The target is a pyrin domain-containing protein from Pomacentridae.

Target sequence: MTTPKEILLRTLEELGKEEFDKFKWYLNQEGVLEDFKSIPKSRLEDANRVNTVDQMVQINGTTNAIKVTEKVLMKMNKIELVRKISRTIKECTGK

Starting nanobody (VHH), numbered sequentially along its chain: QVQLQESGGGLVQAGGSLRLSCAASGSASRITVMGWYRQAPGKEREFVAGIRRDGSTSYADSVKGRFTISRDNDTVYLQMNSLKPEDTAVYYCAAFEFDLELGRFLNEYWGQGTQVTVSS

Co-folded model of the target and the binder:
Amino acid sequence: MTTPKEILLRTLEELGKEEFDKFKWYLNQEGVLEDFKSIPKSRLEDANRVNTVDQMVQINGTTNAIKVTEKVLMKMNKIELVRKISRTIKECTGK
Amino acid sequence: QVQLQESGGGLVQAGGSLRLSCAASGSASRITVMGWYRQAPGKEREFVAGIRRDGSTSYADSVKGRFTISRDNDTVYLQMNSLKPEDTAVYYCAAFEFDLELGRFLNEYWGQGTQVTVSS
Repeated sequence: MTTPKEILLRTLEELGKEEFDKFKWYLNQEGVLEDFKSIPKSRLEDANRVNTVDQMVQINGTTNAIKVTEKVLMKMNKIELVRKISRTIKECTGK
Repeated sequence: QVQLQESGGGLVQAGGSLRLSCAASGSASRITVMGWYRQAPGKEREFVAGIRRDGSTSYADSVKGRFTISRDNDTVYLQMNSLKPEDTAVYYCAAFEFDLELGRFLNEYWGQGTQVTVSS
């Protein structure tokens, strides 16, 4: 059974270093992810992918961490990766 | 329902060009992303290029700099330049409904595919 944190981790593992740094940059931006809490830079600057998933879930909760991830990846134009997450969620929830 | 109609495939020599077209019909107003995928014999279908409603584009590394995706309303084009035998595949047009509130794709639609064959 794949957990939400495992789905998010596998997703971030698809990103190269520069893409992952950009992903973290988006997580820190106020107002860009209107309905979600930004993550302070001090929690992200040395965070690896596992730490980043933990921070997203801790600050926004599991459901919102998934939504934030999908929204940030769409802003980064990672269409195929967002489609993969969408399919995985549909398979797990039937939605 | 959304229906996708591809055209423009065919046989071309290496180094040549082709332009694929895909027209979406039906209830296309909810389509937020359109794109092209391809499948060579014995391989999995792979992403080639995508375009969002806002005009932003994405490309697979293997085609970057050679292929250009563009959109005019509900019609999407793929300009394929400097074609290589490795580009030989059935090319599929795809259209996706992205739900902004949920932040995920809910529905996808696919064309029947058009053959592109690049000979040496």

Every structure and outcome here reflects a computed view of the interface, not a laboratory measurement.

The first design makes the change G103K in the binder's CDR3. The starting nanobody, which serves as the parent sequence, cannot be placed reliably on the target, so its glycine has no assignable contacts. G103K is a predicted loss for binding. The lysine variant has no dependable placement either, leaving the result without a structural explanation, and the change is dropped.

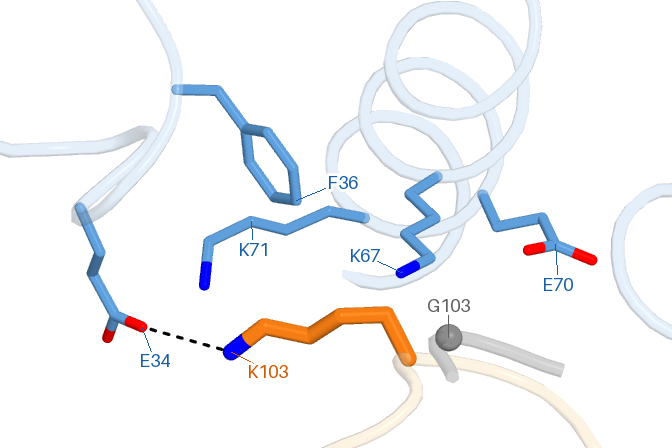
G103K is shown with the old residue in gray, the new one in orange, and target residues E34, F36, K67, E70 and K71 in blue. Throughout, dashed lines are the polar contacts of just the one model drawn; the discussion ignores those that don't recur across predictions.

F105I exchanges an aromatic CDR3 residue, whose contacts are likewise uncertain, for a branched aliphatic one. As modeled, it appears to leave binding to the target unaffected. The isoleucine rests against target R83, but this contact brings no evident advantage, and F105 stays.

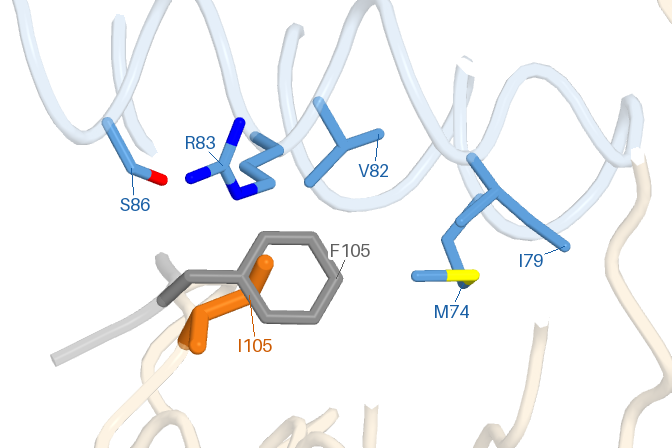
F105I is shown with target M74, I79, V82, R83 and S86.

F96Q puts a polar amide near the start of CDR3, replacing a ring whose partners cannot be assigned. The prediction is that this variant binds the target less strongly than the parent sequence. Its position on the target remains unresolved, so no particular contact can be blamed. The phenylalanine is kept.

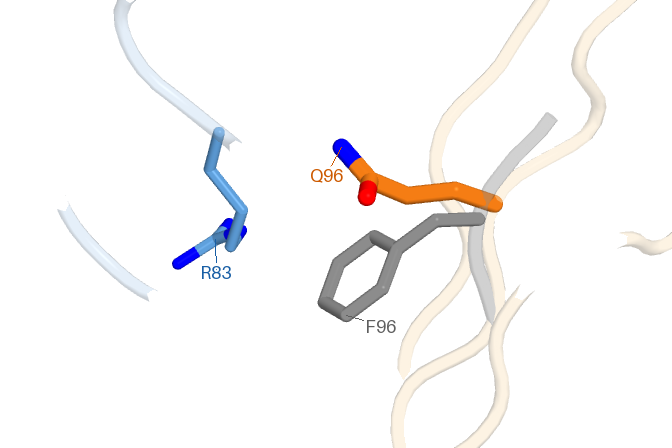
F96Q is shown beside target R83, with the old binder laid onto the new pose.

F96D replaces the same unplaced ring with a short, negatively charged side chain. With F96D, predicted binding weakens, again without a trustworthy picture of the complex. Both polar replacements fare poorly, which suggests that position 96 benefits from a large hydrophobic group, and F96 remains.

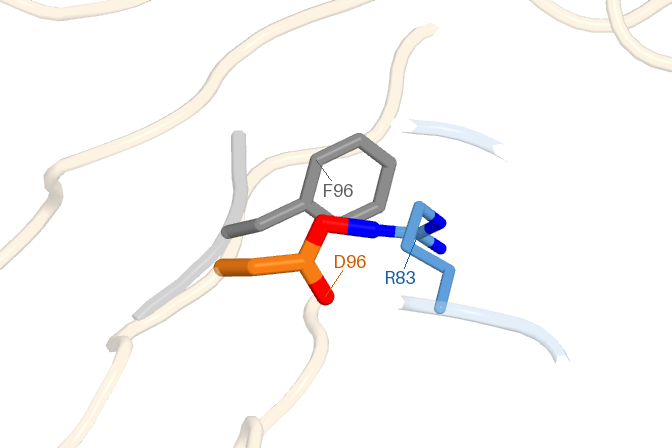
F96D is shown beside target R83.

S58D introduces a carboxylate in CDR2, at a serine with no established contacts. For the binder carrying S58D, the modeled association with the target is favored over that of the parent sequence. D58 lies against target K78 and I79 and forms hydrogen bonds to the backbone of target I79 and E80. Here a target loop leads into a helix, and the first turn of a helix typically exposes backbone NH groups that suit a negatively charged acceptor. The aspartate probably anchors the binder by capping that turn. This design becomes the parent sequence.

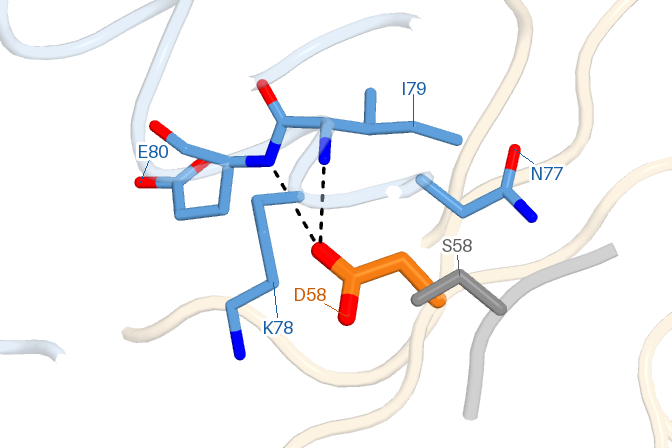
S58D is shown with target N77, K78, I79 and E80.

F105Y adds a hydroxyl to a CDR3 ring that now sits among target M74, V82, R83 and S86, while the residue's backbone hydrogen-bonds to S86. In short, the variant is expected to bind about as well as the parent sequence. Of those contacts, the tyrosine retains only the one with R83. The thinner packing does not explain the unchanged outcome, and the change is not adopted.

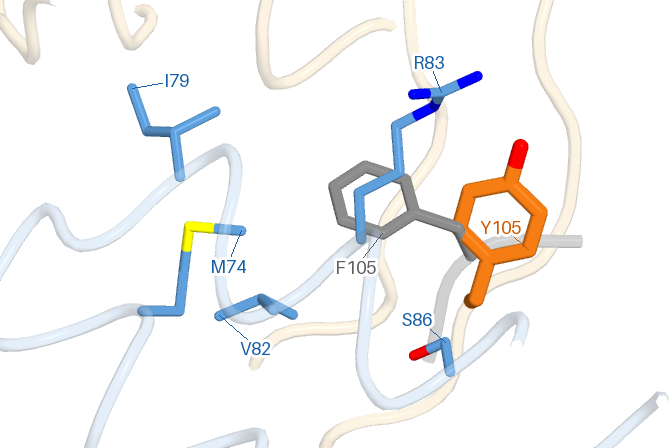
F105Y is shown with target M74, I79, V82, R83 and S86.

G103A adds a methyl group to the CDR3 glycine, which only grazes target E70. The change is a computed gain for binding. A103 settles against target K71, on the same helix. A methyl may fill a small gap while limiting the flexibility of the loop. The earlier lysine may have been too long, or too positive for a helix bearing lysines of its own, although it was tried in a different background. G103A joins S58D in the parent sequence.

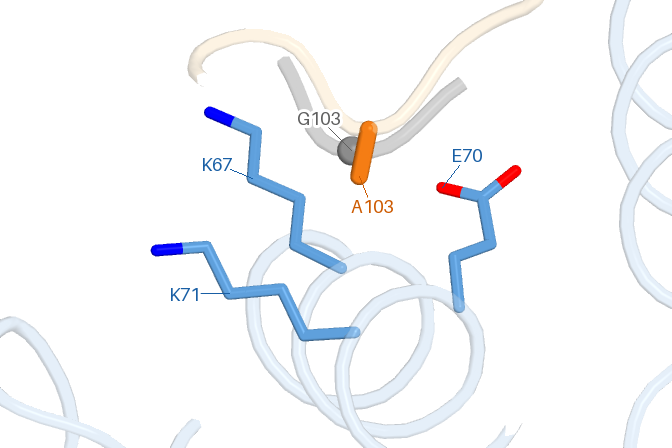
G103A is shown with target K67, E70 and K71.

F105Y is next made in this alanine-bearing background, where the phenylalanine contacts target M74, V82 and R83. In the model, it appears to impair binding. The tyrosine hydrogen-bonds to the backbone of target I79 and meets V82, R83 and S86, but leaves M74. Elsewhere, binder L100 picks up target M74 and binder A103 reaches target K67. The loop may be shifting to accommodate the hydroxyl, at a cost the new contacts do not repay. F105 is retained.

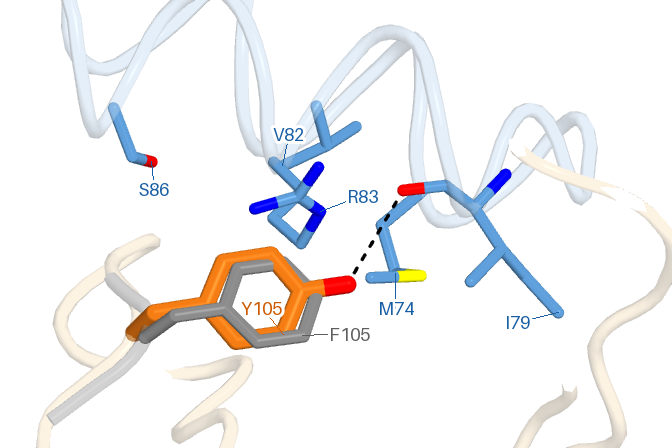
F105Y is shown among target M74, I79, V82, R83 and S86.

S56G removes the side chain of a CDR2 serine that lightly brushes target N77 and I79. It seems from the prediction that this variant binds more strongly than the parent sequence. The glycine makes the same marginal contacts, while binder A103 gains contact with target K67 and binder E108 loses a salt bridge to target R87. The local contacts offer no explanation, though glycine may let the CDR2 turn adopt a more relaxed shape. S56G is carried forward.

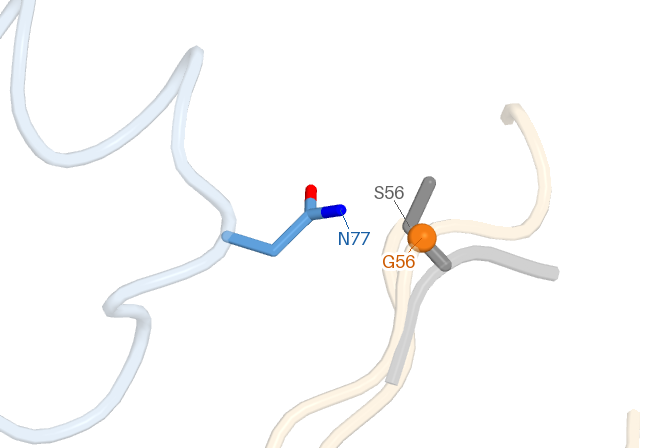
S56G is shown beside target N77.

E101R reverses the charge of a CDR3 residue that scarcely reaches target K71. With E101R, computed binding holds steady. The arginine makes only glancing contact with target E34, and binder F105 loses touch with target M74. Either side chain lies near an opposite charge without forming a salt bridge, so charge probably matters little at this position. The parent sequence keeps E101.

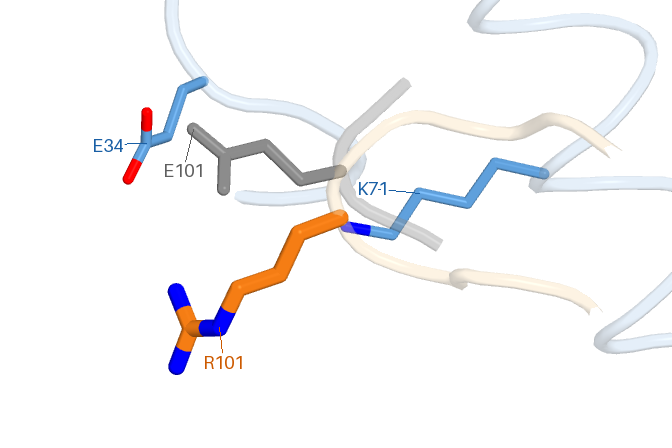
E101R is shown with target E34 and K71.

R52Q alters a CDR2 arginine that lies against target M74 and I79 and hydrogen-bonds to target N77 and the backbone of M74. For the binder carrying R52Q, association is predicted to be favored over that of the parent sequence. Glutamine preserves all of these interactions, so the contacts alone do not account for the gain. A shorter, neutral donor may do the same work with less cost in shedding water, and without bringing positive charge to a lysine-rich surface. R52Q enters the parent sequence.

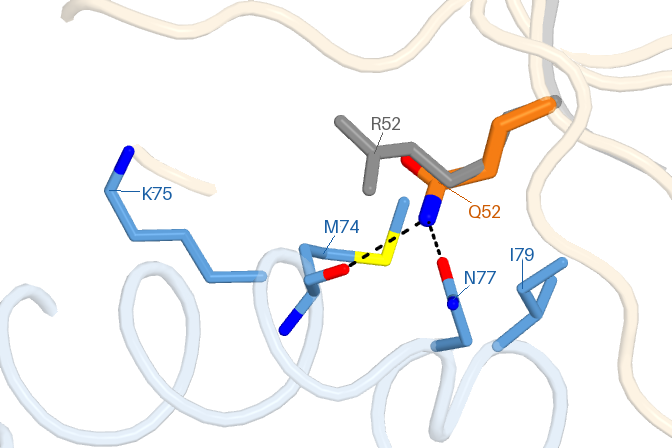
R52Q is shown with target M74, K75, N77 and I79.

F105Y is now made with G56 and Q52 in place, where the phenylalanine touches target M74, V82, R83 and S86 and bonds to S86 through its backbone. The upshot is a variant predicted to bind about the same. Tyrosine again finds the backbone of target I79 and stays against V82 and R83, but gives up M74 and S86. Binder E108 also loses its salt bridge to target R83. The new hydrogen bond plausibly just offsets these losses, and the parent sequence is unchanged.

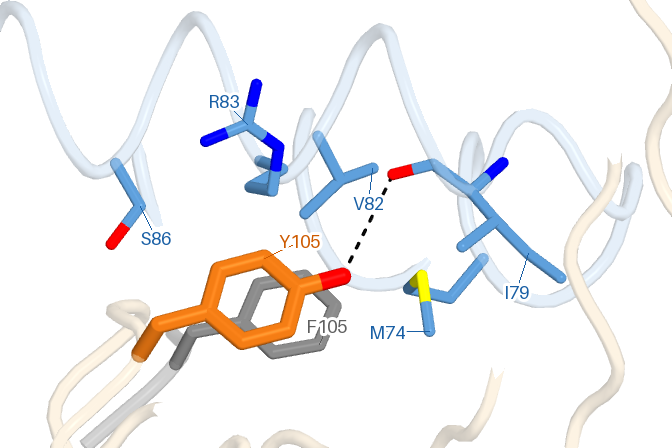
F105Y is shown alongside target M74, I79, V82, R83 and S86.

D58V substitutes a nonpolar side chain for the CDR2 aspartate, which contacts target N77, K78 and I79 and hydrogen-bonds to the backbone of I79 and E80. D58V is a large predicted loss for binding. Valine touches only target I79, and binder framework residue Y37 comes away from target R83. New contacts, from binder V33 to target I79 and from the binder's L100 backbone to target K71, do not compensate. A valine side chain cannot accept hydrogen bonds, which supports the idea that capping the helix is what matters here. The original serine, shorter and uncharged, presumably does that less well than aspartate. D58 stays.

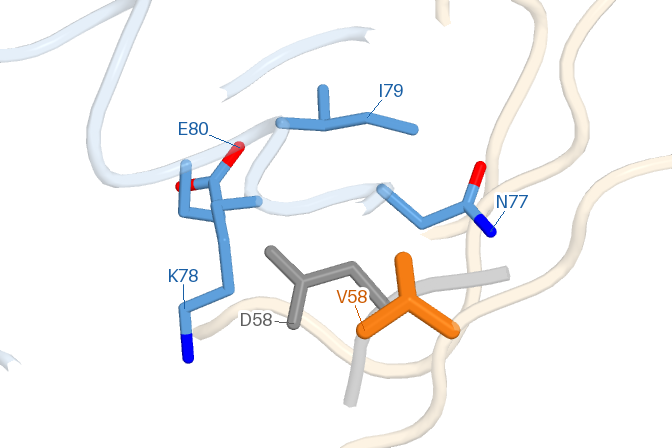
D58V is shown with target N77, K78, I79 and E80.

F96D/L100I changes two CDR3 residues: F96, which leans on target R83, and L100, which skims target K71. Modeled together, they appear to impair binding severely. D96 forms a salt bridge with target R83, I100 makes no lasting contact, and binder Y37 loses its packing against R83. The effects of the two changes cannot be separated here, but the earlier results for F96D and F96Q cast suspicion on removal of the ring. The target arginine may be better served by aromatic neighbors than by an added countercharge. Neither change is kept.

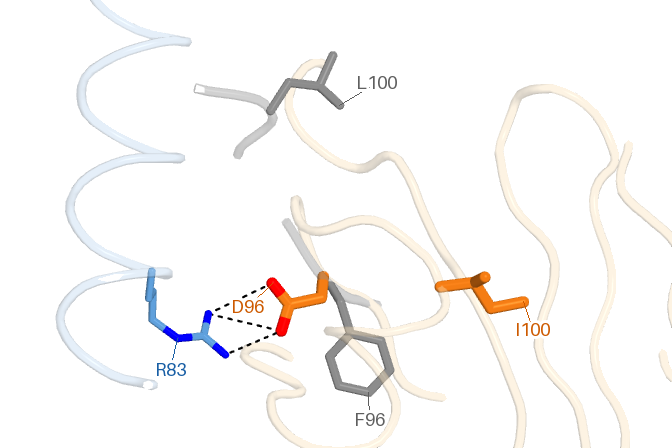
F96D/L100I is shown with target R83, the old binder being laid onto the new pose.

T57A trims a CDR2 threonine that makes only faint contact with target N77. This variant seems, by prediction, to bind about as strongly as the parent sequence. Alanine has the same slight contact, suggesting that this side chain contributes little despite lying next to binder D58. T57 is left in place.

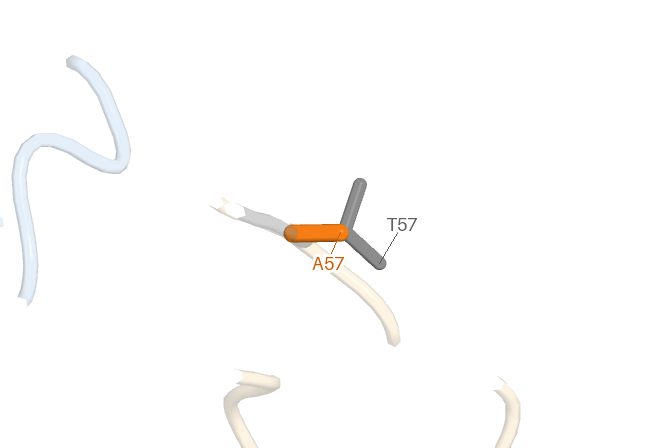
T57A is shown with no target residue close enough to be drawn.

F98L/F105Y changes two CDR3 rings that share a patch of the target. F98 contacts target M74 and V82, while F105 covers M74, V82, R83 and S86 and makes a backbone hydrogen bond to S86. With F98L/F105Y, predicted binding improves. L98 hardly reaches target M74, but Y105 keeps all of the phenylalanine's contacts and adds the hydrogen bond to the backbone of target I79. Along the loop, the binder's E101 backbone bonds to target K71, binder L102 meets target K67, and binder A103 trades target K67 for M74.

F105Y alone is neutral on this same parent sequence, so the smaller leucine may give the tyrosine room to place its hydroxyl without sacrificing packing. F98L is never tried alone, however, and could also help independently. Both changes are kept.

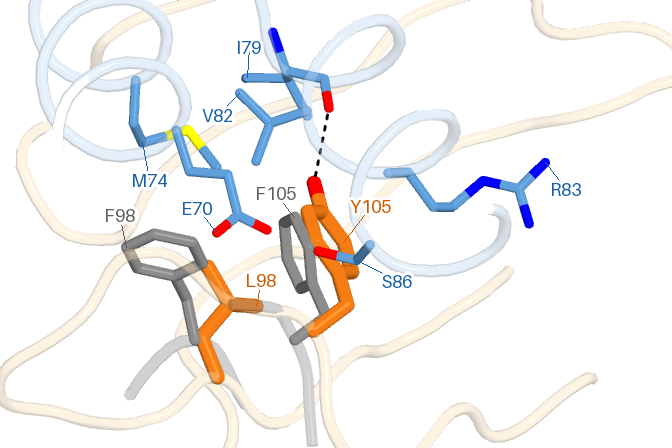
F98L/F105Y is shown with target E70, M74, I79, V82, R83 and S86.

The best design overall is therefore R52Q/S56G/S58D/F98L/G103A/F105Y. It is predicted to bind far better than the starting nanobody, and its interface is modeled with confidence.

Final sequence: QVQLQESGGGLVQAGGSLRLSCAASGSASRITVMGWYRQAPGKEREFVAGIQRDGGTDYADSVKGRFTISRDNDTVYLQMNSLKPEDTAVYYCAAFELDLELARYLNEYWGQGTQVTVSS

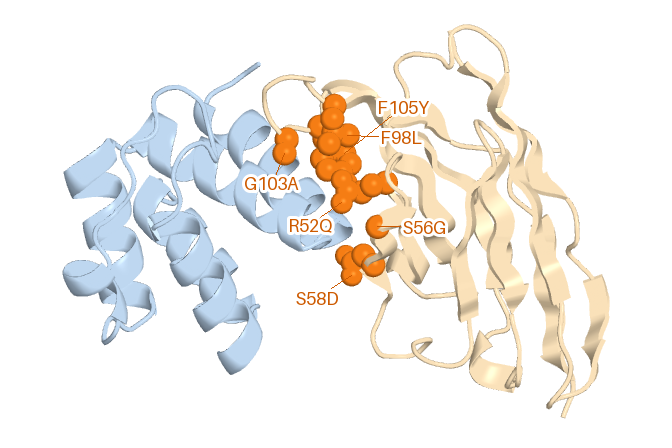
The whole final complex is shown with the target in pale blue, the binder in pale orange, and side chains that differ from the start as orange spheres.

Against this target, the predictions favor a binder whose CDR2 satisfies exposed backbone groups. Aspartate at binder position 58 bonds to the backbone of target I79 and E80, and neutral glutamine at 52 bonds to target N77 and the backbone of M74. Glycine is preferred to serine at binder position 56, whereas 57 accepts threonine or alanine.

In CDR3, they favor a small alanine at 103, against target E70 and M74, and tyrosine at 105, across target M74, V82, R83 and S86, when leucine accompanies it at 98. Target R83 is held by the binder's aromatic F96 and Y37 and by a salt bridge from binder E108. Binder Y37 and F47 also meet target E80, and binder R104 pairs with target E70, although positions 37, 47, 104 and 108 are never varied.

The predictions disfavor valine in place of the aspartate at 58, polar replacements for the ring at 96 and, at least in the starting background, lysine at 103. They give no reward for reversing the charge at 101, or for placing tyrosine at 105 while phenylalanine remains at 98.